The target is a contact-dependent growth inhibition system immunity protein from Sphingomonadaceae.

Target sequence: MRHRPLADVGKISFIAAMVAQKTDFGKTLEQLTGLRAGDPSDAPTELVEGILRSWKKPLNDLSNEEICDLVIQHDGYPFVLDLVFPKLETNPLFDGGHYPGDVLSVLIRADPEIWAERPQYKAALQSLYQRALHGSTDDVWGFRDSLGLPESGVQAN

Starting minibinder sequence: MKASEVVEKVLSLRKGDVLAVRLDGKKLFEVLRPPDGYRYVLILSIEPSEEVREMAKLPLNPEQVEEVVRRLLAEVGEVTVVTVNINYGIRR

Here is the predicted structure of the unmutated complex.
């Protein structure tokens, strides 16, 4: 009997942990949280209007841009994290409308408290980060710049 | 409000604030100071030149955001500005 490669076991465990979340992506953030978003027509800015609208849509119907805007605010957690991490597993350079890897770069910079309800997602960041860095130089440039990484690839704090 | 006053307000944004710029009620652009305080995010409401659109995709440092805002307002008269925190209107 041959041993399974360790890399294969690690990938399987990561995917299984990601799939185990219980968020119903057919629901809205209002439904999942029990909170109400204000009327989007009352919003003083387009960004706020978009956030209020996104709270009233099923998570499955959110655009990449809406997802990125929620992540920038760290809003709708942990449910938005449950939506986002499968997408990052598929492509760490997931593009929320600004540049490839914009969502991941925000999550890497995030305060530790956002992970309280989903600590396994913080643990996944290192692997996702390494996969993102293996993108082509052109594809990864914005991601690296957004993290303050030096041209030589020297580790940034 | 003139471009220099808009730039001053942009550079004074606190973490989590968004500033919206309008001309005659029409939305031009918005600037977000992200909650983590890292640079500025520009959100365009009208189609700009390709160069400005590409610049606006990346988080901008203070010098870059000043340059882009000045370019966006170069041939624009006085505008109106509204600043709010991005959590405005969410009931928790």
């Amino acid at each position: 009997m041959r041993h399974r490669p360790l890399a294969d076991v690690g990938k399987i465990s990561f995917i299984a942990a990601m799939v185990a979340q219980k968020t119903d992506f057919g629901k809205t953030l209002e439904q999942l949280t029990g909170l109400r978003a204000g009327d989007p027509s009352d919003a003083p800015t387009e960004l706020v209007e978009g956030i209020l609208r996104s709270w009233k849509k099923p998570l499955n119907d959110l655009s990449n841009e809406e997802i990125c805007d929620l992540v920038i605010q760290h809003d709708g957690y942990p449910f938005v994290l449950d939506l986002v991490f499968p997408k990052l597993e598929t492509n760490p350079l997931f593009d929320g409308g600004h540049y490839p890897g914009d969502v991941l770069s925000v999550l890497i910079r995030a305060d530790p408290e956002i992970w309280a309800e989903r600590p396994q997602y913080k643990a996944a960041l290192q692997s996702l980060y390494q996969r993102a860095l293996h993108g082509s130089t052109d594809d990864v440039w914005g991601f690296r710049d957004s993290l303050g990484l030096p041209e030589s690839g020297v580790q940034a704090n | 409000m003139k471009a220099s006053e808009v730039v001053e307000k942009v550079l004074s944004l606190r973490k989590g604030d968004v500033l919206a710029v309008r001309l005659d009620g029409k939305k031009l652009f918005e600037v977000l100071r992200p909650p983590d305080g890292y640079r500025y995010v520009l959100i365009l409401s009208i189609e700009p030149s390709e160069e400005v659109r590409e610049m606006a995709k990346l988080p901008l440092n203070p010098e870059q955001v000043e340059e882009v805002v000045r370019r966006l307002l170069a041939e624009v008269g006085e505008v109106t500005v509204v600043t709010v925190n991005i959590n405005y209107g969410i009931r928790r």

All structures and binding changes are predicted computationally, and none is confirmed by measurement.

The predicted effect of A20K/L32I/I86Y is that binding gets far weaker. In the starting design, the initial baseline, Ala20 rests against target Thr45, Leu32 against target Leu47, and Ile86 against target Leu47 and Gln73. Lysine and tyrosine may crowd this patch, but the mutant has no reliable pose, and no mutation can be singled out.

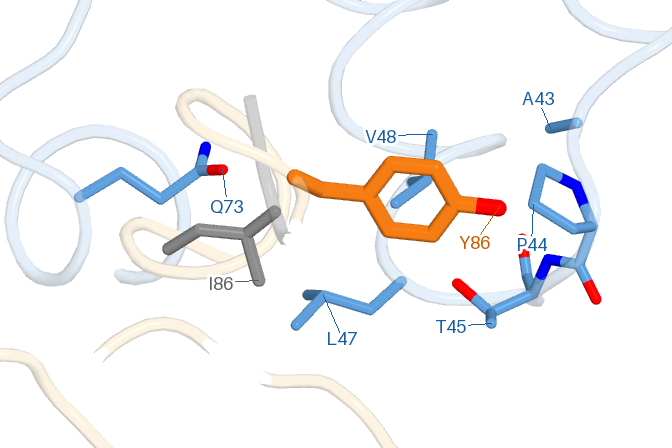
I86Y laid onto the earlier pose near target Pro44, Leu47 and Gln73, with the old side chain gray, the new orange and target residues blue. These views use one predicted model apiece and draw its polar contacts as dashes; the text counts only contacts that most of the models share.

Compared with the baseline, R22K/E30K shows a large predicted loss of affinity. Binder Arg22 hydrogen-bonds to the target backbone at Pro44, and binder Glu30 to that at Glu46 and Leu47. The mutant cannot be placed confidently. Lysine cannot accept hydrogen bonds from backbone amides, which may outweigh any attraction to target Glu46.

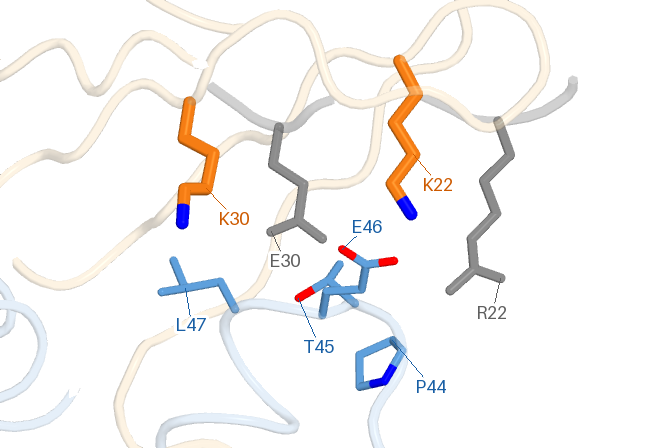
R22K and E30K beside target Pro44, Thr45, Glu46 and Leu47.

R39A is predicted to leave a much poorer binder. Alanine cannot form the salt bridge that binder Arg39 makes with target Asp145, and no dependable pose remains, suggesting that this pair helps anchor the starting design.

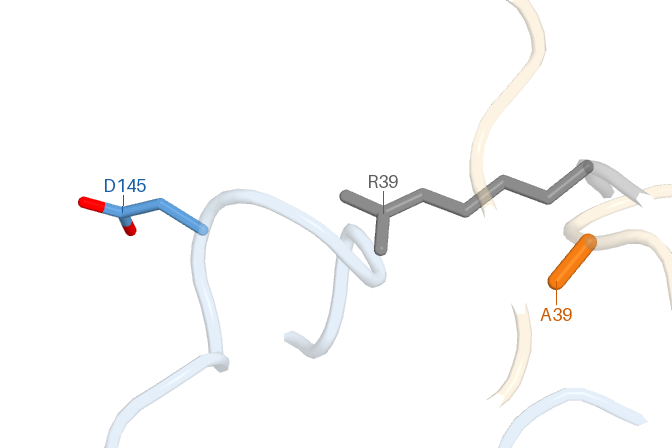
R39A beside target Asp145.

For L32I/R39K, binding is expected to be worse. Binder Ile32 still meets target Leu47, but Lys39, though positive, only grazes target Asp145. The backbone hydrogen bond from binder Gly89 to target Gly38 also disappears. Lysine's shorter reach may contribute, although neither mutation is isolated.

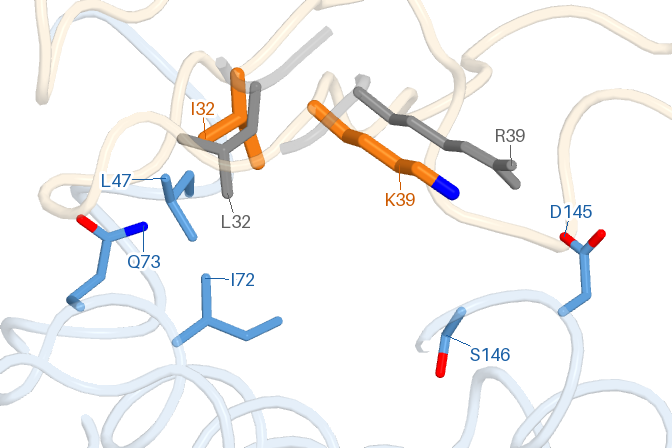
L32I and R39K with target Leu47, Asp145 and Ser146.

The predicted effect of E30S/L42V is that binding gets much weaker. Binder Leu42 only brushes target His98, whereas Glu30 bonds to the target backbone. Serine may be too short to replace it, but no trustworthy pose is available to show this.

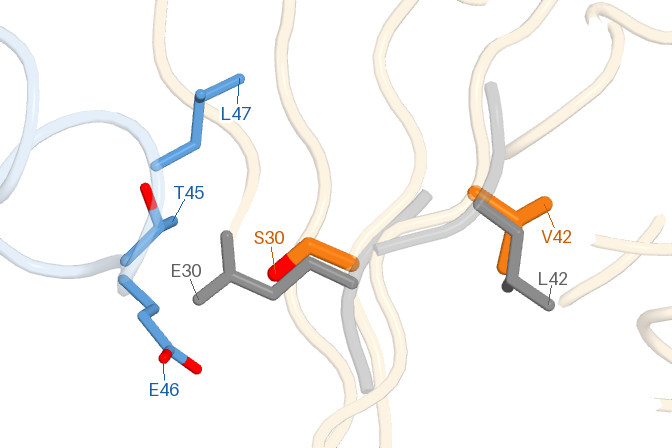
E30S and L42V with target Thr45, Glu46 and Leu47.

Against the baseline, P35V/G89M shows a large computed loss of affinity. Binder Val35 contacts target Gln73 and His74, where proline met Ile72 and Gln73. Met89 loses glycine's backbone hydrogen bond to target Gly38 and hardly reaches target Pro44. Both mutations change backbone flexibility, so either could disturb its loop.

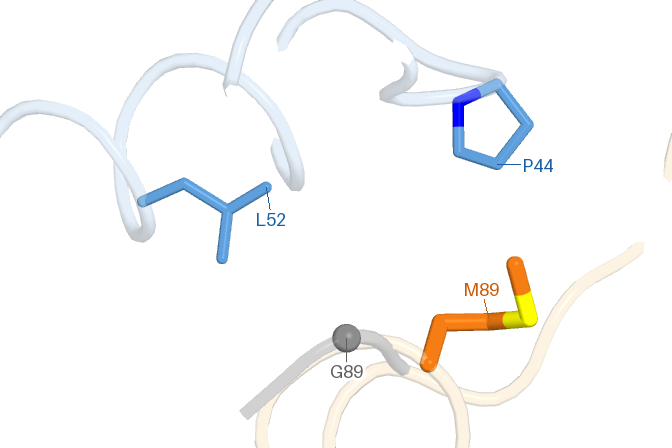
G89M with target Pro44 and Leu52.

K57I/Y88W/R92F is predicted to make a far poorer binder. In the baseline, Lys57 lies against target His98, Tyr88 covers target Pro44 and Val48, and Arg92 skims target Leu35. The mutant's pose is uncertain, so the contacts cannot explain why these more hydrophobic side chains fare badly.

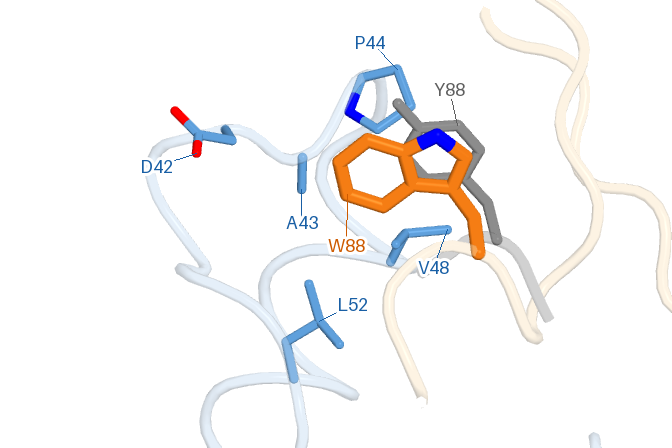
Y88W near target Pro44, Val48 and Leu52.

With E30K/K57V, binding is expected to be far worse, and no credible pose emerges. Binder Glu30's bonds to the target backbone are again at stake, but so is Lys57's contact with target His98.

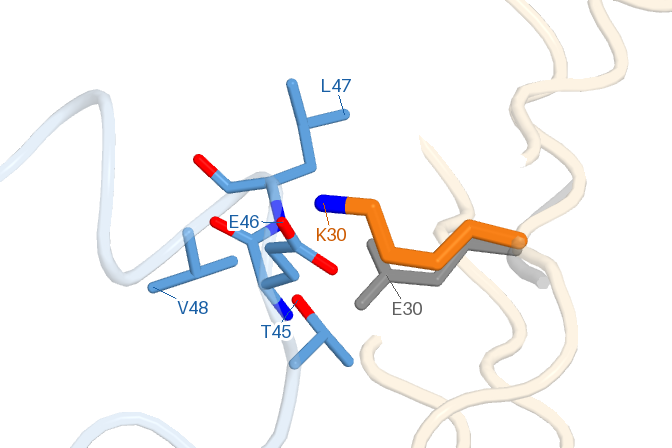
E30K laid onto the earlier pose at target Thr45, Glu46, Leu47 and Val48.

The predicted effect of L58F is that binding gets stronger. Binder Leu58 contacts target Tyr99, Trp141 and Gly142. Phenylalanine instead settles among target Ile72, His98, Tyr99, Asp102 and Val106, and its backbone hydrogen-bonds to Tyr99. The ring plausibly fills this partly aromatic site well enough to offset losing the salt bridge from binder Asp36 to target Arg109. This mutant becomes the baseline.

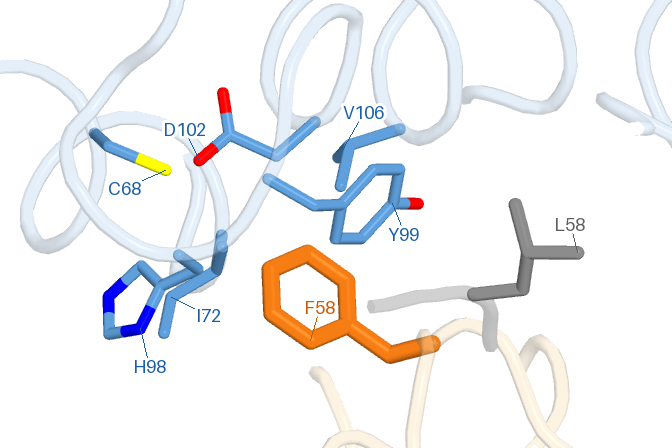
L58F, with the old binder laid onto the new pose, among target Ile72, His98, Tyr99, Asp102 and Val106.

Relative to the new baseline, V84P shows a large predicted loss of affinity. Binder Val84 sits in a strand against target Pro44. Proline lacks an amide hydrogen and restricts the backbone, so it may distort that strand, and the complex can no longer be modelled with confidence.

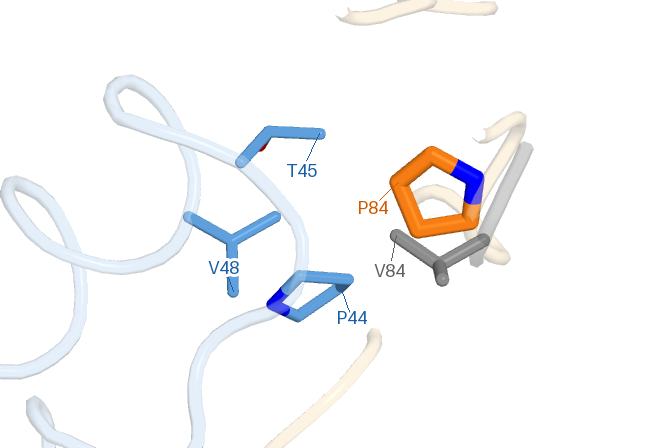
V84P near target Pro44, Thr45 and Val48.

K27P/R39H is predicted to give a better binder. Binder Pro27 keeps contact with target Glu46 but gives up lysine's salt bridge to it. In this baseline, binder Arg39 no longer pairs with target Asp145 and instead lies near the positive target Arg109. His39, probably neutral, merely grazes target Leu147. Relief of repulsion could explain the gain, though Pro27 may contribute. Both mutations are carried forward.

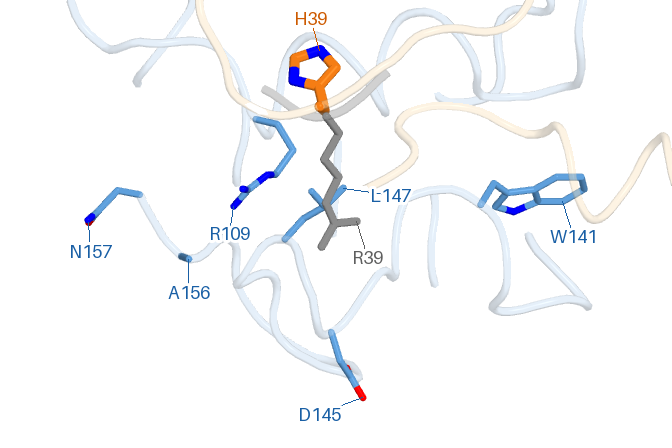
R39H with target Arg109, Asp145 and Leu147.

For E30Q/F58H/I90L, binding is expected to be far worse, and the pose moves. Binder Gln30 retains the bonds to the target backbone but loses one to target Thr45. His58 leaves phenylalanine's site for target Trp141, while Leu90 meets target Ile51 and Leu52, giving up Leu35, Ala37 and Trp55. Poorer hydrophobic packing is a plausible cause, but the mutations cannot be separated.

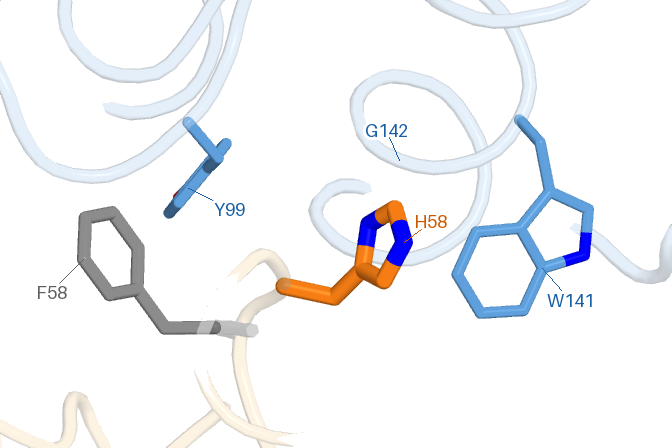
F58H, with the old binder laid onto the new pose, near target Tyr99, Trp141 and Gly142.

The computed effect of E30D/I43N is that binding gets far weaker. The shorter binder Asp30 keeps the hydrogen bond to the backbone of target Leu47 but loses those to Thr45 and Glu46. Binder Ile43 rests on target His98, whereas the polar Asn43 makes only glancing contacts. Either loss could matter.

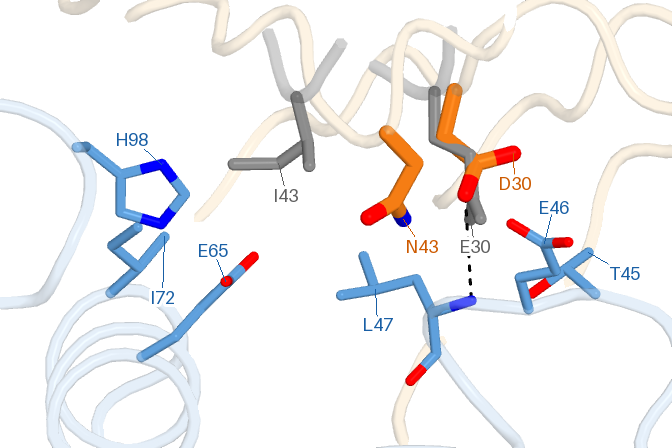
E30D and I43N with target Thr45, Glu46, Leu47 and His98.

In comparison to the baseline, L42Y/K57R/R91E shows a predicted gain in affinity, with a shifted pose. Binder Leu42 has no consistent partner, but Tyr42 reaches target Leu47 and His98 and hydrogen-bonds to target Asp69. Arg57 stays against target Tyr99, without the earlier backbone bond to target Arg144. Glu91 preserves a backbone bond to target Arg36 and now also packs against it. Tyrosine's ring and hydroxyl offer an appealing explanation, but the gain belongs to the combination, which becomes the baseline.

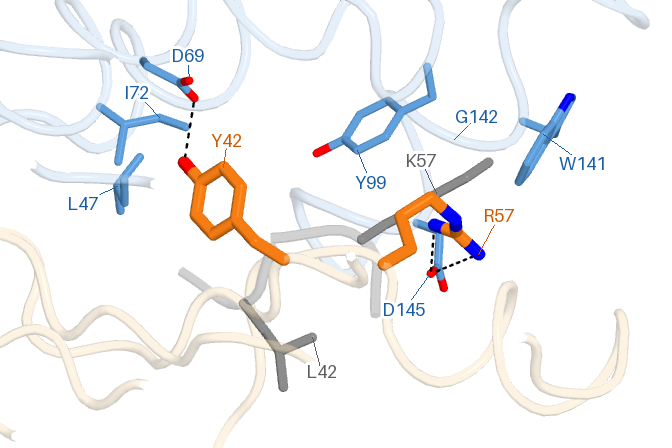
L42Y and K57R with target Leu47, Asp69 and Tyr99.

F58I is predicted to leave binding about unchanged. Binder Ile58 contacts target Tyr99 and Trp141, giving up most of phenylalanine's site. Binder Asp36 trades its salt bridge with target Arg109 for hydrogen bonds to target His74 and the Asp111 backbone. Such rearrangements may compensate, so a ring appears dispensable in this background. The baseline keeps Phe58.

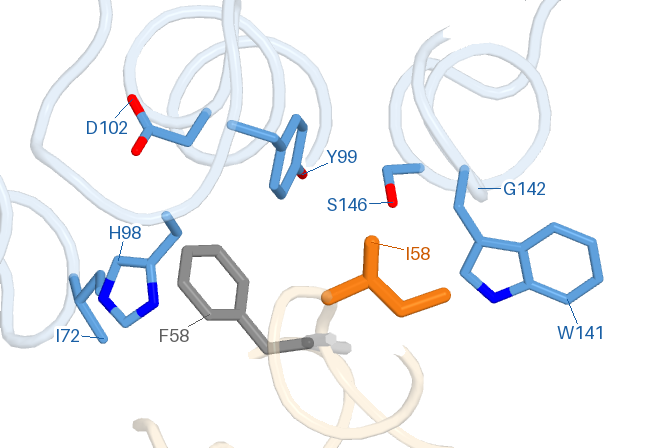
F58I near target Ile72, His98, Tyr99 and Trp141.

With D36Q, binding is expected to be far worse. The neutral binder Gln36 lies against target His74 and Asp111 instead of pairing with Arg109, and binder Pro34 and Pro35 lose their packing on target Ile72, Gln73 and His74. L58F and F58I lose the same salt bridge without a net penalty, so aspartate may matter more broadly, by positioning this loop.

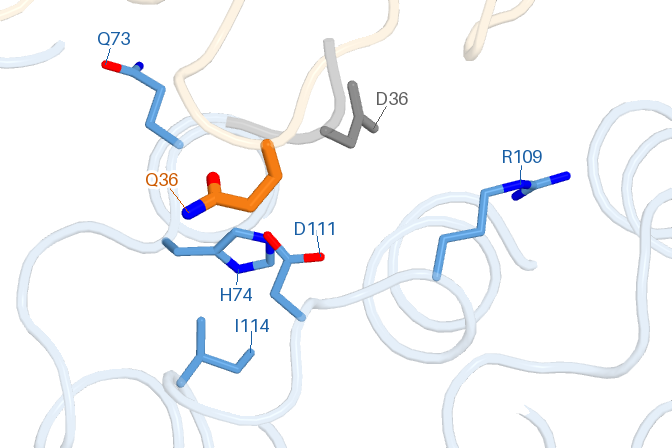
D36Q with target Gln73, His74, Arg109 and Asp111.

The best design carries K27P/R39H/L42Y/K57R/L58F/R91E. It has a confidently modelled interface and is predicted to bind far better than the start.

Final sequence: MKASEVVEKVLSLRKGDVLAVRLDGKPLFEVLRPPDGYHYVYILSIEPSEEVREMARFPLNPEQVEEVVRRLLAEVGEVTVVTVNINYGIER

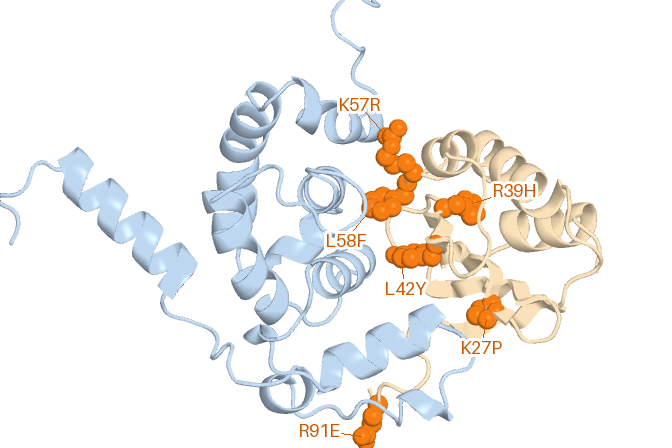
The final complex, with the target pale blue, the binder pale orange and side chains that differ from the start as orange spheres.

The predictions favor a binder whose strands cover target Pro44 to Val48, with valine rather than proline at binder position 84, hydrophobic packing from Leu32, Ile86 and Tyr88, and hydrogen bonds to the target backbone from Arg22 and Glu30. Every mutant replacing Glu30 fares far worse, though each carries other mutations. In the binder's terminal loop, the favored design keeps Gly89 bonded to the backbone of target Gly38, and Ile90 against target Leu52 and Trp55.

Near target Tyr99, the predictions favor a hydrophobic residue at binder position 58: phenylalanine improves on leucine, and isoleucine matches it in the later background. Binder Tyr42, bonded to target Asp69, belongs to a favorable combination, and position 36, facing target Arg109, does much better with aspartate than glutamine. Charge at binder position 39 appears to depend on the pose, being useful beside target Asp145 and better avoided beside Arg109. The predictions also argue against combinations that shorten the hydrogen-bonding side chain at position 30 or replace hydrophobic contacts with polar ones.